Researcher: The binder covers a largely hydrophobic surface, rich in leucine and edged with polar residues, along the N-terminal helices of an ArsR/SmtB family transcription factor from Enterococcus faecium.

The target sequence is MNGHDRLKTELESLSDFLAALGDRKRQSILIRLLNEKSCHGLQVGELTDDTGLSRPAVSHHLKILKDADLLEVREEGTKNFYDKVHI

The starting design, an 85-residue minibinder, is SGEEALTKILDMPIKKVESKIKKFSKLDGEEVEEVVEEAEKILEKAEKVAENIEGEDIEVFSNKMKDAVNLLLKILDIMEKYLNN

Co-folded model of the target and the binder:
């Protein structure tokens, strides 16, 4: 693999990362998590209520944000709690 | 603090793109310097957008993040077009 092909791959990966940040609905979820004062994190239902997005839409966006390393998930029994990445 | 976290979230994508401009600038070829110069001008615009986000509400933050991301994506596009030619 030559240097141009390697750089192309890196640019494509970075483009996917940036697209994850650029979606307004995903940003509203991220901003809500950033504004949460407790260390507990939020469940999907709380994010649905606070953002006005449907539950399937919130779940979809959370998966994209998690895969982009923009949030963390903590499992407690059958419940998932989503929190911002500590920077 | 929450303001520091917001600043770092905006700064992170900018620094990632800046790193790729530096890698790109080491390529051999005509017009590499012209592409880098254009990329750096756009990066400066993105940095100014990020600079003005402090203390803003959710809607303003989202719009400015979108603007910064779009500028950063434009940088990647011009470099990708060079590499595909």
């Amino acid at each position: 693999m030559n240097g141009h092909d390697r750089l192309k791959t890196e640019l494509e990966s970075l483009s996917d990362f940036l697209a994850a940040l650029g979606d307004r609905k995903r940003q509203s979820i991220l901003i809500r998590l950033l504004n949460e004062k407790s260390c507990h994190g939020l469940q999907v239902g709380e994010l649905t209520d606070d953002t006005g997005l449907s539950r399937p839409a919130v779940s979809h966006h959370l998966k994209i944000l998690k895969d982009a390393d923009l949030l963390e998930v903590r499992e407690e029994g059958t419940k998932n709690f989503y929190d911002k990445v500590h920077i | 603090s929450g303001e520091e976290a917001l600043t770092k979230i905006l700064d992170m994508p900018i620094k990632k793109v800046e790193s790729k401009i530096k890698k790109f600038s080491k390529l051999d070829g005509e017009e590499v310097e012209e592409v880098v110069e254009e990329a750096e001008k756009i990066l400066e615009k993105a940095e100014k957008v990020a600079e003005n986000i402090e203390g803003e509400d959710i809607e303003v933050f989202s719009n400015k993040m979108k603007d910064a991301v779009n500028l950063l994506l434009k940088i990647l596009d011009i470099m990708e077009k060079y590499l595909n030619n």

Modeller: It meets that surface mainly with its first and third helices. All the structures and binding effects here are computed, and none has been checked by experiment.

Researcher: What does Ser62→Gly do in the binder's third helix?

Modeller: It is predicted to be highly damaging. Ser62 donates or accepts a hydrogen bond with the target's Gln27, and the variant has no reliable bound position. Glycine removes the hydroxyl and tends to loosen helices, and either effect could be responsible. The starting design remains the working design.

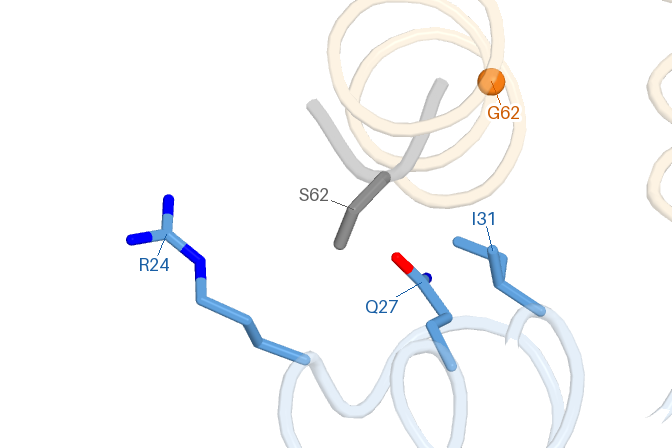
Ser62→Gly overlaid on the earlier pose near Arg24, Gln27 and Ile31, with the old side chain gray, the new one orange and target residues blue. Here and below, any dashes link polar atoms that lie close in one sampled model; only those that persist from model to model count as bonds in the text.

Researcher: And Met79→Lys, farther along that helix?

Modeller: That variant is far inferior by the score and is set aside. Met79 rests against the target's Leu11, whereas with lysine no convincing complex emerges. A charged tip is probably a poor partner for this nonpolar spot.

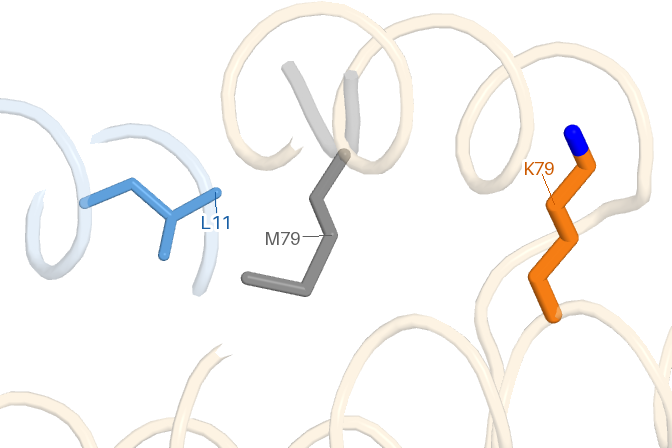
Met79→Lys superimposed on the earlier pose, beside the target's Leu11.

Researcher: How does Val17→Thr fare in the first helix?

Modeller: It is predicted to be helpful, and this variant becomes the working design. Val17 only grazes the target's Leu14 and Leu18, and the similarly shaped but more polar threonine grazes just Leu14. The binder's Lys23 and Glu80 also lose their packing against Leu7 and Leu11, respectively, so the contacts do not explain the gain.

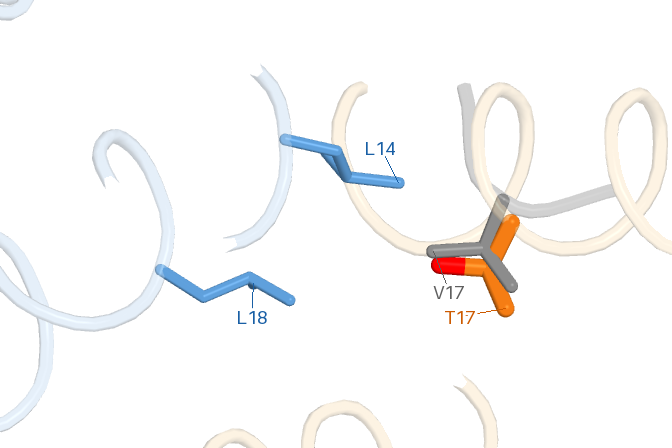
Val17→Thr with the target's Leu14 and Leu18.

Researcher: What about Lys66→Pro in the third helix?

Modeller: The prediction is harmful, so Lys66 stays. It brushes the target's Gly22 and Gln27, while proline brushes only Gln27. Elsewhere the binder's Leu27 gains the target's His4, but Ile9 comes off the target's Leu34. Proline cannot donate a backbone hydrogen bond, so helix distortion is a plausible cause.

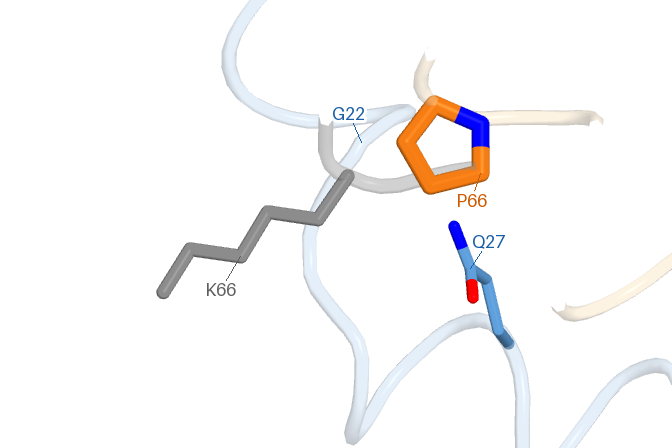
Lys66→Pro near the target's Gly22 and Gln27.

Researcher: What happens with Leu76→Asn, also in the third helix?

Modeller: This is predicted to be severely damaging and is not kept. Leu76 lies against the target's Leu14 and Ser15, and the variant has no dependable placement. With the rest of the binder unchanged, a smaller, polar side chain apparently cannot replace that packing.

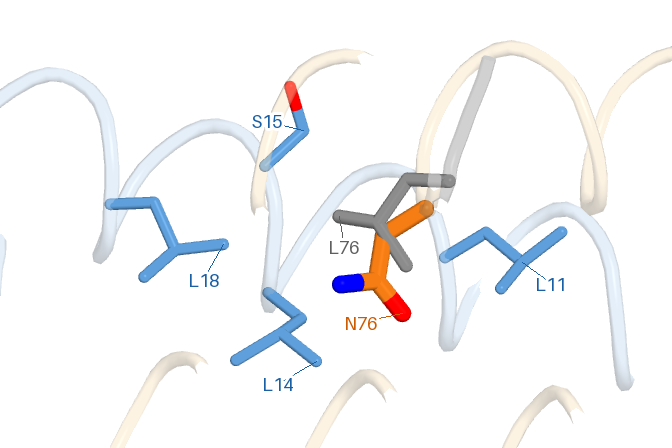
Leu76→Asn overlaid on the earlier pose, with the target's Leu11, Leu14, Ser15 and Leu18.

Researcher: And Leu83→Ala, near the binder's C-terminus?

Modeller: By the score it is far inferior, so leucine remains. Leu83 nestles among the target's His4, Leu7 and Lys8, while alanine hardly reaches His4. The binder shifts, losing the hydrogen bond from its Asn84 to the target's Lys8 and more distant packing against Phe17 and Leu21. Leucine's bulk seems to anchor this end.

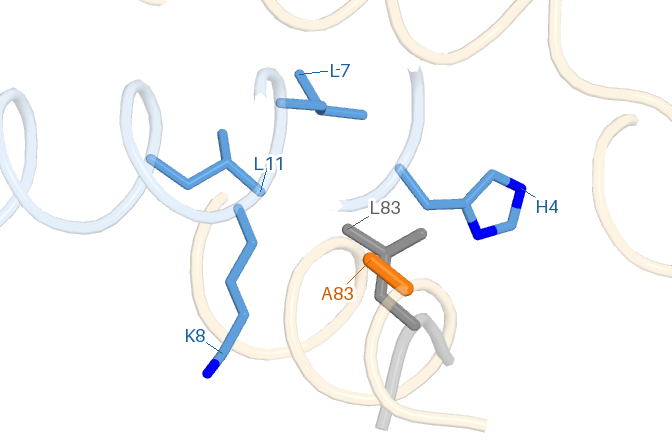
Leu83→Ala with the target's His4, Leu7, Lys8 and Leu11.

Researcher: How about Lys23→Asp + Asn63→Ser, in the first and third helices?

Modeller: The pair is predicted to be harmful and is dropped. Lys23 forms a salt bridge with the target's Glu10, and Asn63 hydrogen-bonds to its Arg24. The variant binds in a different orientation in the model, with Asp23 skimming the target's Arg6 and Ser63 holding no lasting contact. Reversing the charge near Glu10 could hurt, as could shortening Asn63, but their shares cannot be separated.

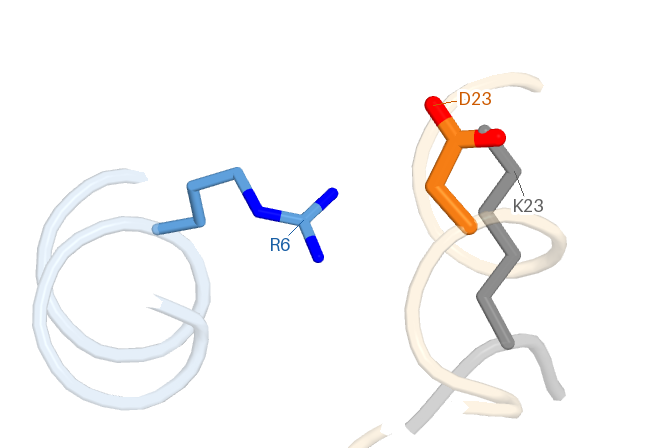
Lys23→Asp near the target's Arg6, with the old binder superimposed on the new pose.

Researcher: What comes of Ile9→Met + Pro13→Leu in the first helix?

Modeller: Together they are predicted to be tolerated, with no clear gain, so the working design stands. Ile9 touches the target's Leu34, whereas the longer methionine reaches Phe17, Leu21, Leu70 and Ile87. Leu13 covers the target's Phe17 and Leu18 as proline does. The binder's N-terminus gains contacts with Leu30, Leu34 and Asn35, but its Met12, Lys20 and Ile58 lose packing, so gains and losses may cancel.

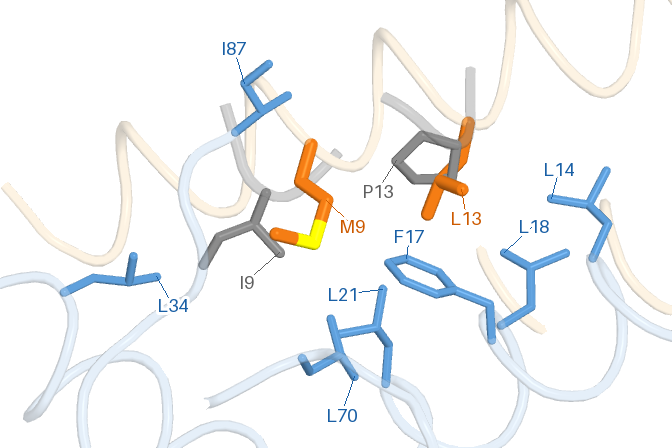
Ile9→Met + Pro13→Leu with the target's Leu14, Phe17, Leu18, Leu21, Leu34, Leu70 and Ile87.

Researcher: And Phe61→Met in the third helix?

Modeller: It is inferior by the score, and Phe61 is retained. The ring sits against the target's Ile31, while methionine makes no persistent contact. New contacts from the binder's Leu27 and Glu80 do not make up the difference. A broad, rigid ring probably suits Ile31 better than a flexible chain.

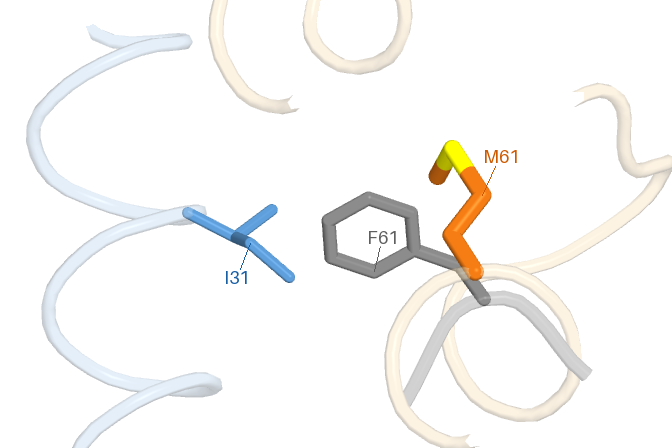
Phe61→Met beside the target's Ile31.

Researcher: What about Leu6→Ser + Asn84→Gln, at opposite ends of the binder?

Modeller: The predicted effect is very harmful, and neither is adopted. Leu6 leans on the target's Ile31, and Asn84 hydrogen-bonds to its Lys8. The variant yields no trustworthy pose. Serine gives up hydrophobic surface, and glutamine moves the amide farther out, so either could contribute.

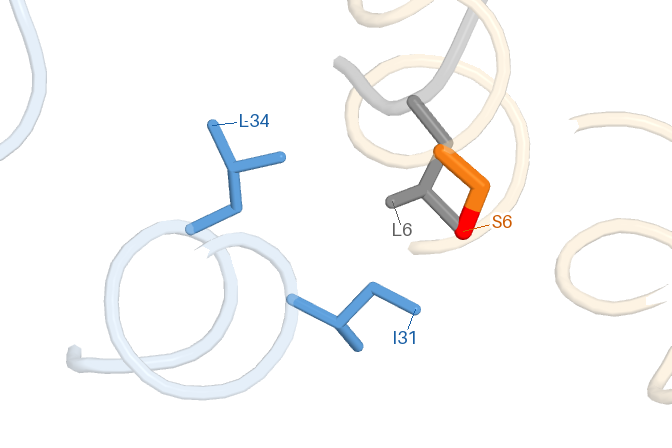
Leu6→Ser overlaid on the earlier pose, near the target's Ile31 and Leu34.

Researcher: How does Ala5→Asn + Lys23→Tyr do in the first helix?

Modeller: This pair is predicted to be damaging and is left behind. Asn5, like alanine, only just meets the target's Leu34. Tyr23 settles against the target's Leu7 but gives up the salt bridge to Glu10. Both variants that replace Lys23 lose that bridge and fare worse, suggesting that the charge matters, although each carries a second change.

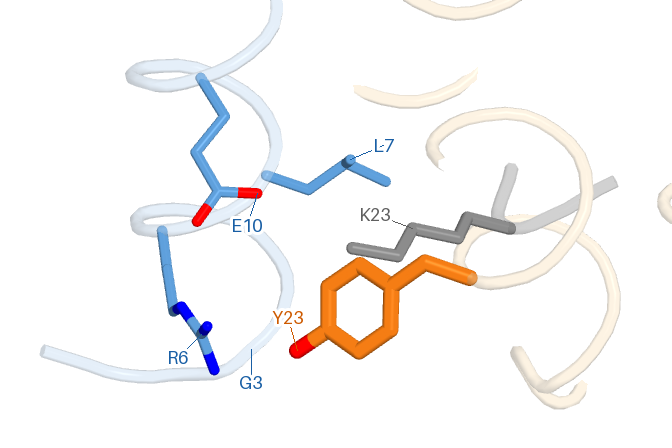
Lys23→Tyr with the target's Gly3, Arg6, Leu7 and Glu10.

Researcher: What about Val69→Leu + Leu76→Asn in the third helix?

Modeller: The combination is predicted to be harmless, though no better than the working design, which stays. Leu69 covers the target's Leu18 and Leu21, as valine does. Asn76 loses leucine's contact with Ser15, but packs against Leu11 and Leu14 and hydrogen-bonds to the Leu11 backbone. Since Leu76→Asn alone is so damaging in the predictions, Leu69 appears to compensate. It may seat the helix so that the amide finds a partner, but its own contacts do not show how.

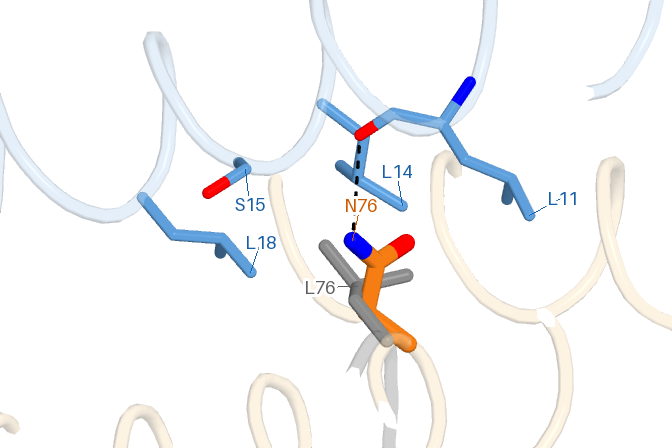
Leu76→Asn in the paired variant, with the target's Leu11, Leu14, Ser15 and Leu18.

Researcher: And Phe61→Pro?

Modeller: The score makes it far inferior, so it is discarded. The ring against the target's Ile31 is gone, and no credible bound arrangement appears. Proline probably adds a disturbed helix to the loss of packing already seen with methionine.

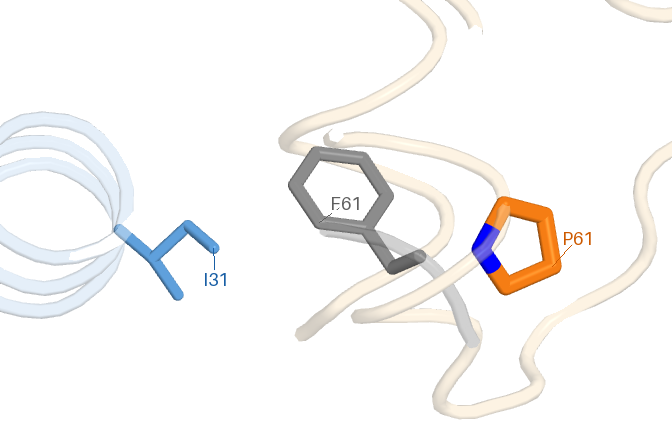
Phe61→Pro superimposed on the earlier pose, beside the target's Ile31.

Researcher: What does Ile9→Met do by itself?

Modeller: It is predicted to be advantageous and joins Thr17 in the working design. Ile9 packs against the target's Leu34, while Met9 only lightly touches Leu34 and Leu70. The benefit may arise nearby: the binder's Gly2 gains a backbone hydrogen bond to Asn35, Glu3 meets Ile31, and Ala5 meets Leu34, although Ile58 leaves Ile31. The earlier neutral result suggests that Pro13→Leu offsets this gain.

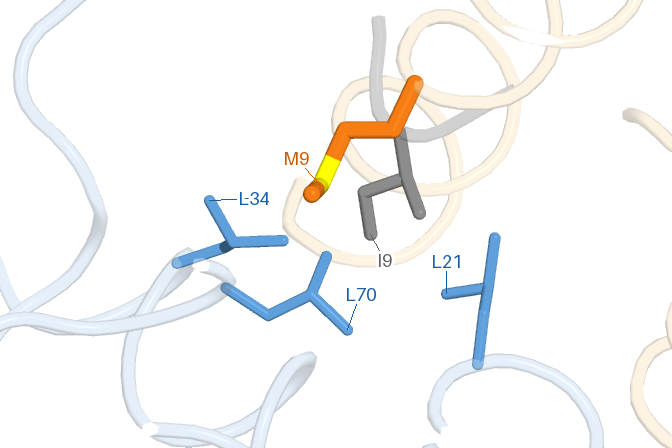
Ile9→Met with the target's Leu21, Leu34 and Leu70.

Researcher: How about Glu3→Asn + Leu6→Asn, near the binder's N-terminus?

Modeller: That is predicted to be strongly harmful, and neither is carried forward. Glu3 lies on the target's Ile31, and Leu6 now fits among Gln27, Leu30, Ile31 and Leu34. Asn3 keeps no stable contact, and Asn6 scarcely reaches Leu34. Met9 gains packing, but the Gly2 and Ala5 contacts disappear. Both variants with a polar residue at position 6 fare badly, which points toward a need for hydrophobic bulk without isolating it.

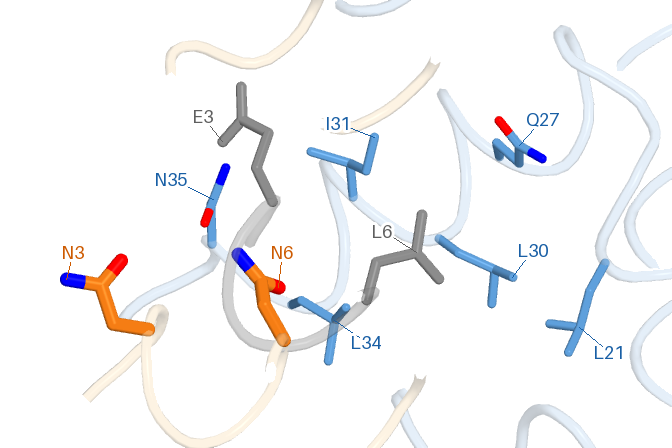
Glu3→Asn + Leu6→Asn with the target's Leu21, Gln27, Leu30, Ile31, Leu34 and Asn35.

Researcher: And Lys48→Glu + Ser62→Gln, in the second and third helices?

Modeller: This variant is superior by the score, and both changes enter the working design. Position 48 has no sustained target contact either way. Ser62 by now simply rests against the target's Arg24. The longer glutamine keeps that contact and hydrogen-bonds to Arg24, including its backbone, and to Ser28. Those bonds are a plausible explanation, though the charge reversal at 48 could also contribute.

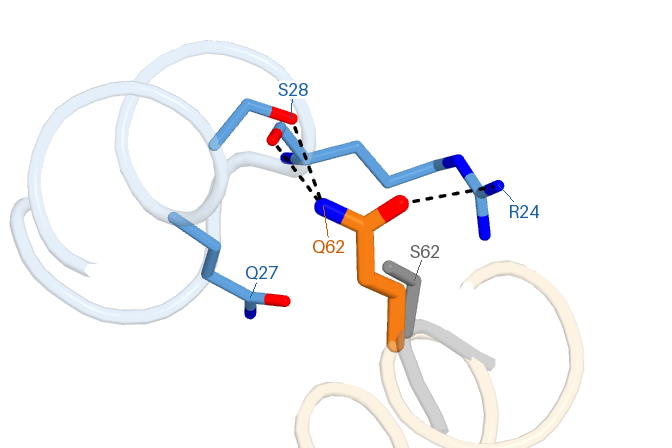
Ser62→Gln with the target's Arg24, Gln27 and Ser28.

Researcher: What about Met65→Leu in the third helix?

Modeller: It is predicted to be tolerated, without a benefit, so methionine stays. Met65 just brushes the target's Gln27, and leucine packs against it more firmly. Closer nonpolar contact with this polar residue seems to add little.

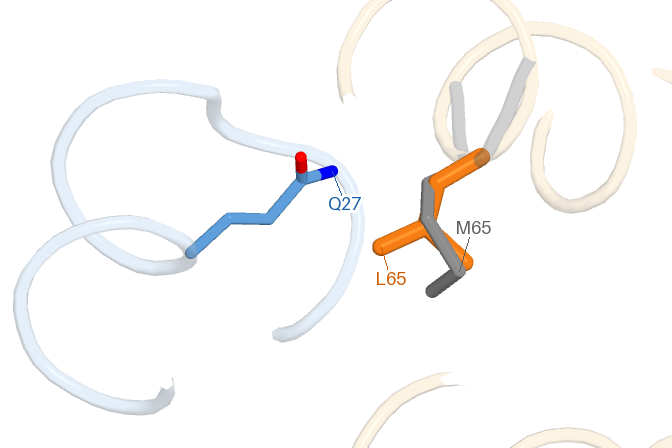
Met65→Leu beside the target's Gln27.

Researcher: And Met65→Leu + Asn70→Asp, in that same helix?

Modeller: The score is essentially level, so the working design is unchanged. Leu65 again meets the target's Gln27, and neither side chain at binder position 70 engages the target steadily. The binder's Glu59 gains a backbone hydrogen bond with Arg24 while Gln62 loses a bond to it, possibly an even trade.

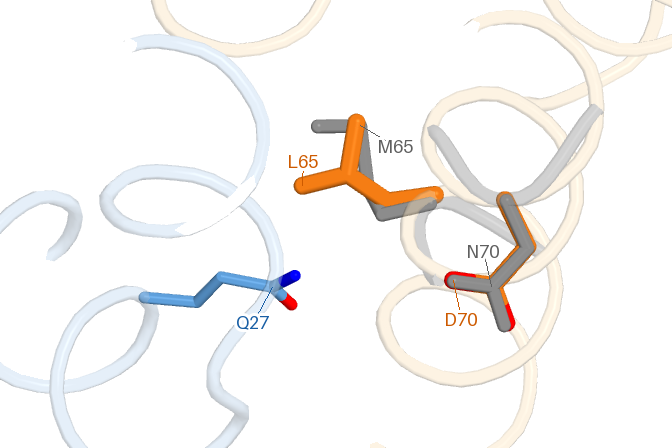
Met65→Leu + Asn70→Asp with the target's Gln27.

Researcher: Which design comes out best overall?

Modeller: The one carrying Ile9→Met + Val17→Thr + Lys48→Glu + Ser62→Gln. It is far superior to the start by the score, and its interface is predicted with confidence.

Its sequence is SGEEALTKMLDMPIKKTESKIKKFSKLDGEEVEEVVEEAEKILEKAEEVAENIEGEDIEVFQNKMKDAVNLLLKILDIMEKYLNN

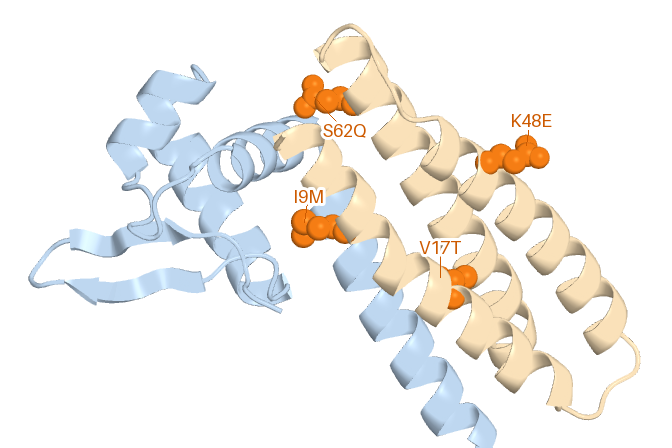
The whole final complex, with the target pale blue, the binder pale orange and side chains that differ from the start as orange spheres.

Researcher: What does this target want from a binder?

Modeller: The predictions favor a hydrophobic stripe along the third helix: an aromatic Phe61 on the target's Ile31, Val69, Leu72 and Leu73 around Leu18, Leu76 on Leu14, Met79 on Leu11, and a full-sized Leu83 among His4, Leu7 and Lys8. In the first helix they favor methionine at 9 alongside Pro13, threonine at 17, and probably a large nonpolar residue at 6 against Leu30, Ile31 and Leu34.

At the edges, they favor polar partners: positive Lys20 and Lys23 by the target's Glu10, Gln62 and Asn63 by Arg24, and Asn84 by Lys8, though that evidence comes from modelled contacts and paired changes. They disfavor proline at 61 or 66, glycine at 62, lysine at 79 and alanine at 83. Asparagine at 76 is tolerated only alongside Leu69, so a polar residue in the stripe has to be judged together with its neighbours.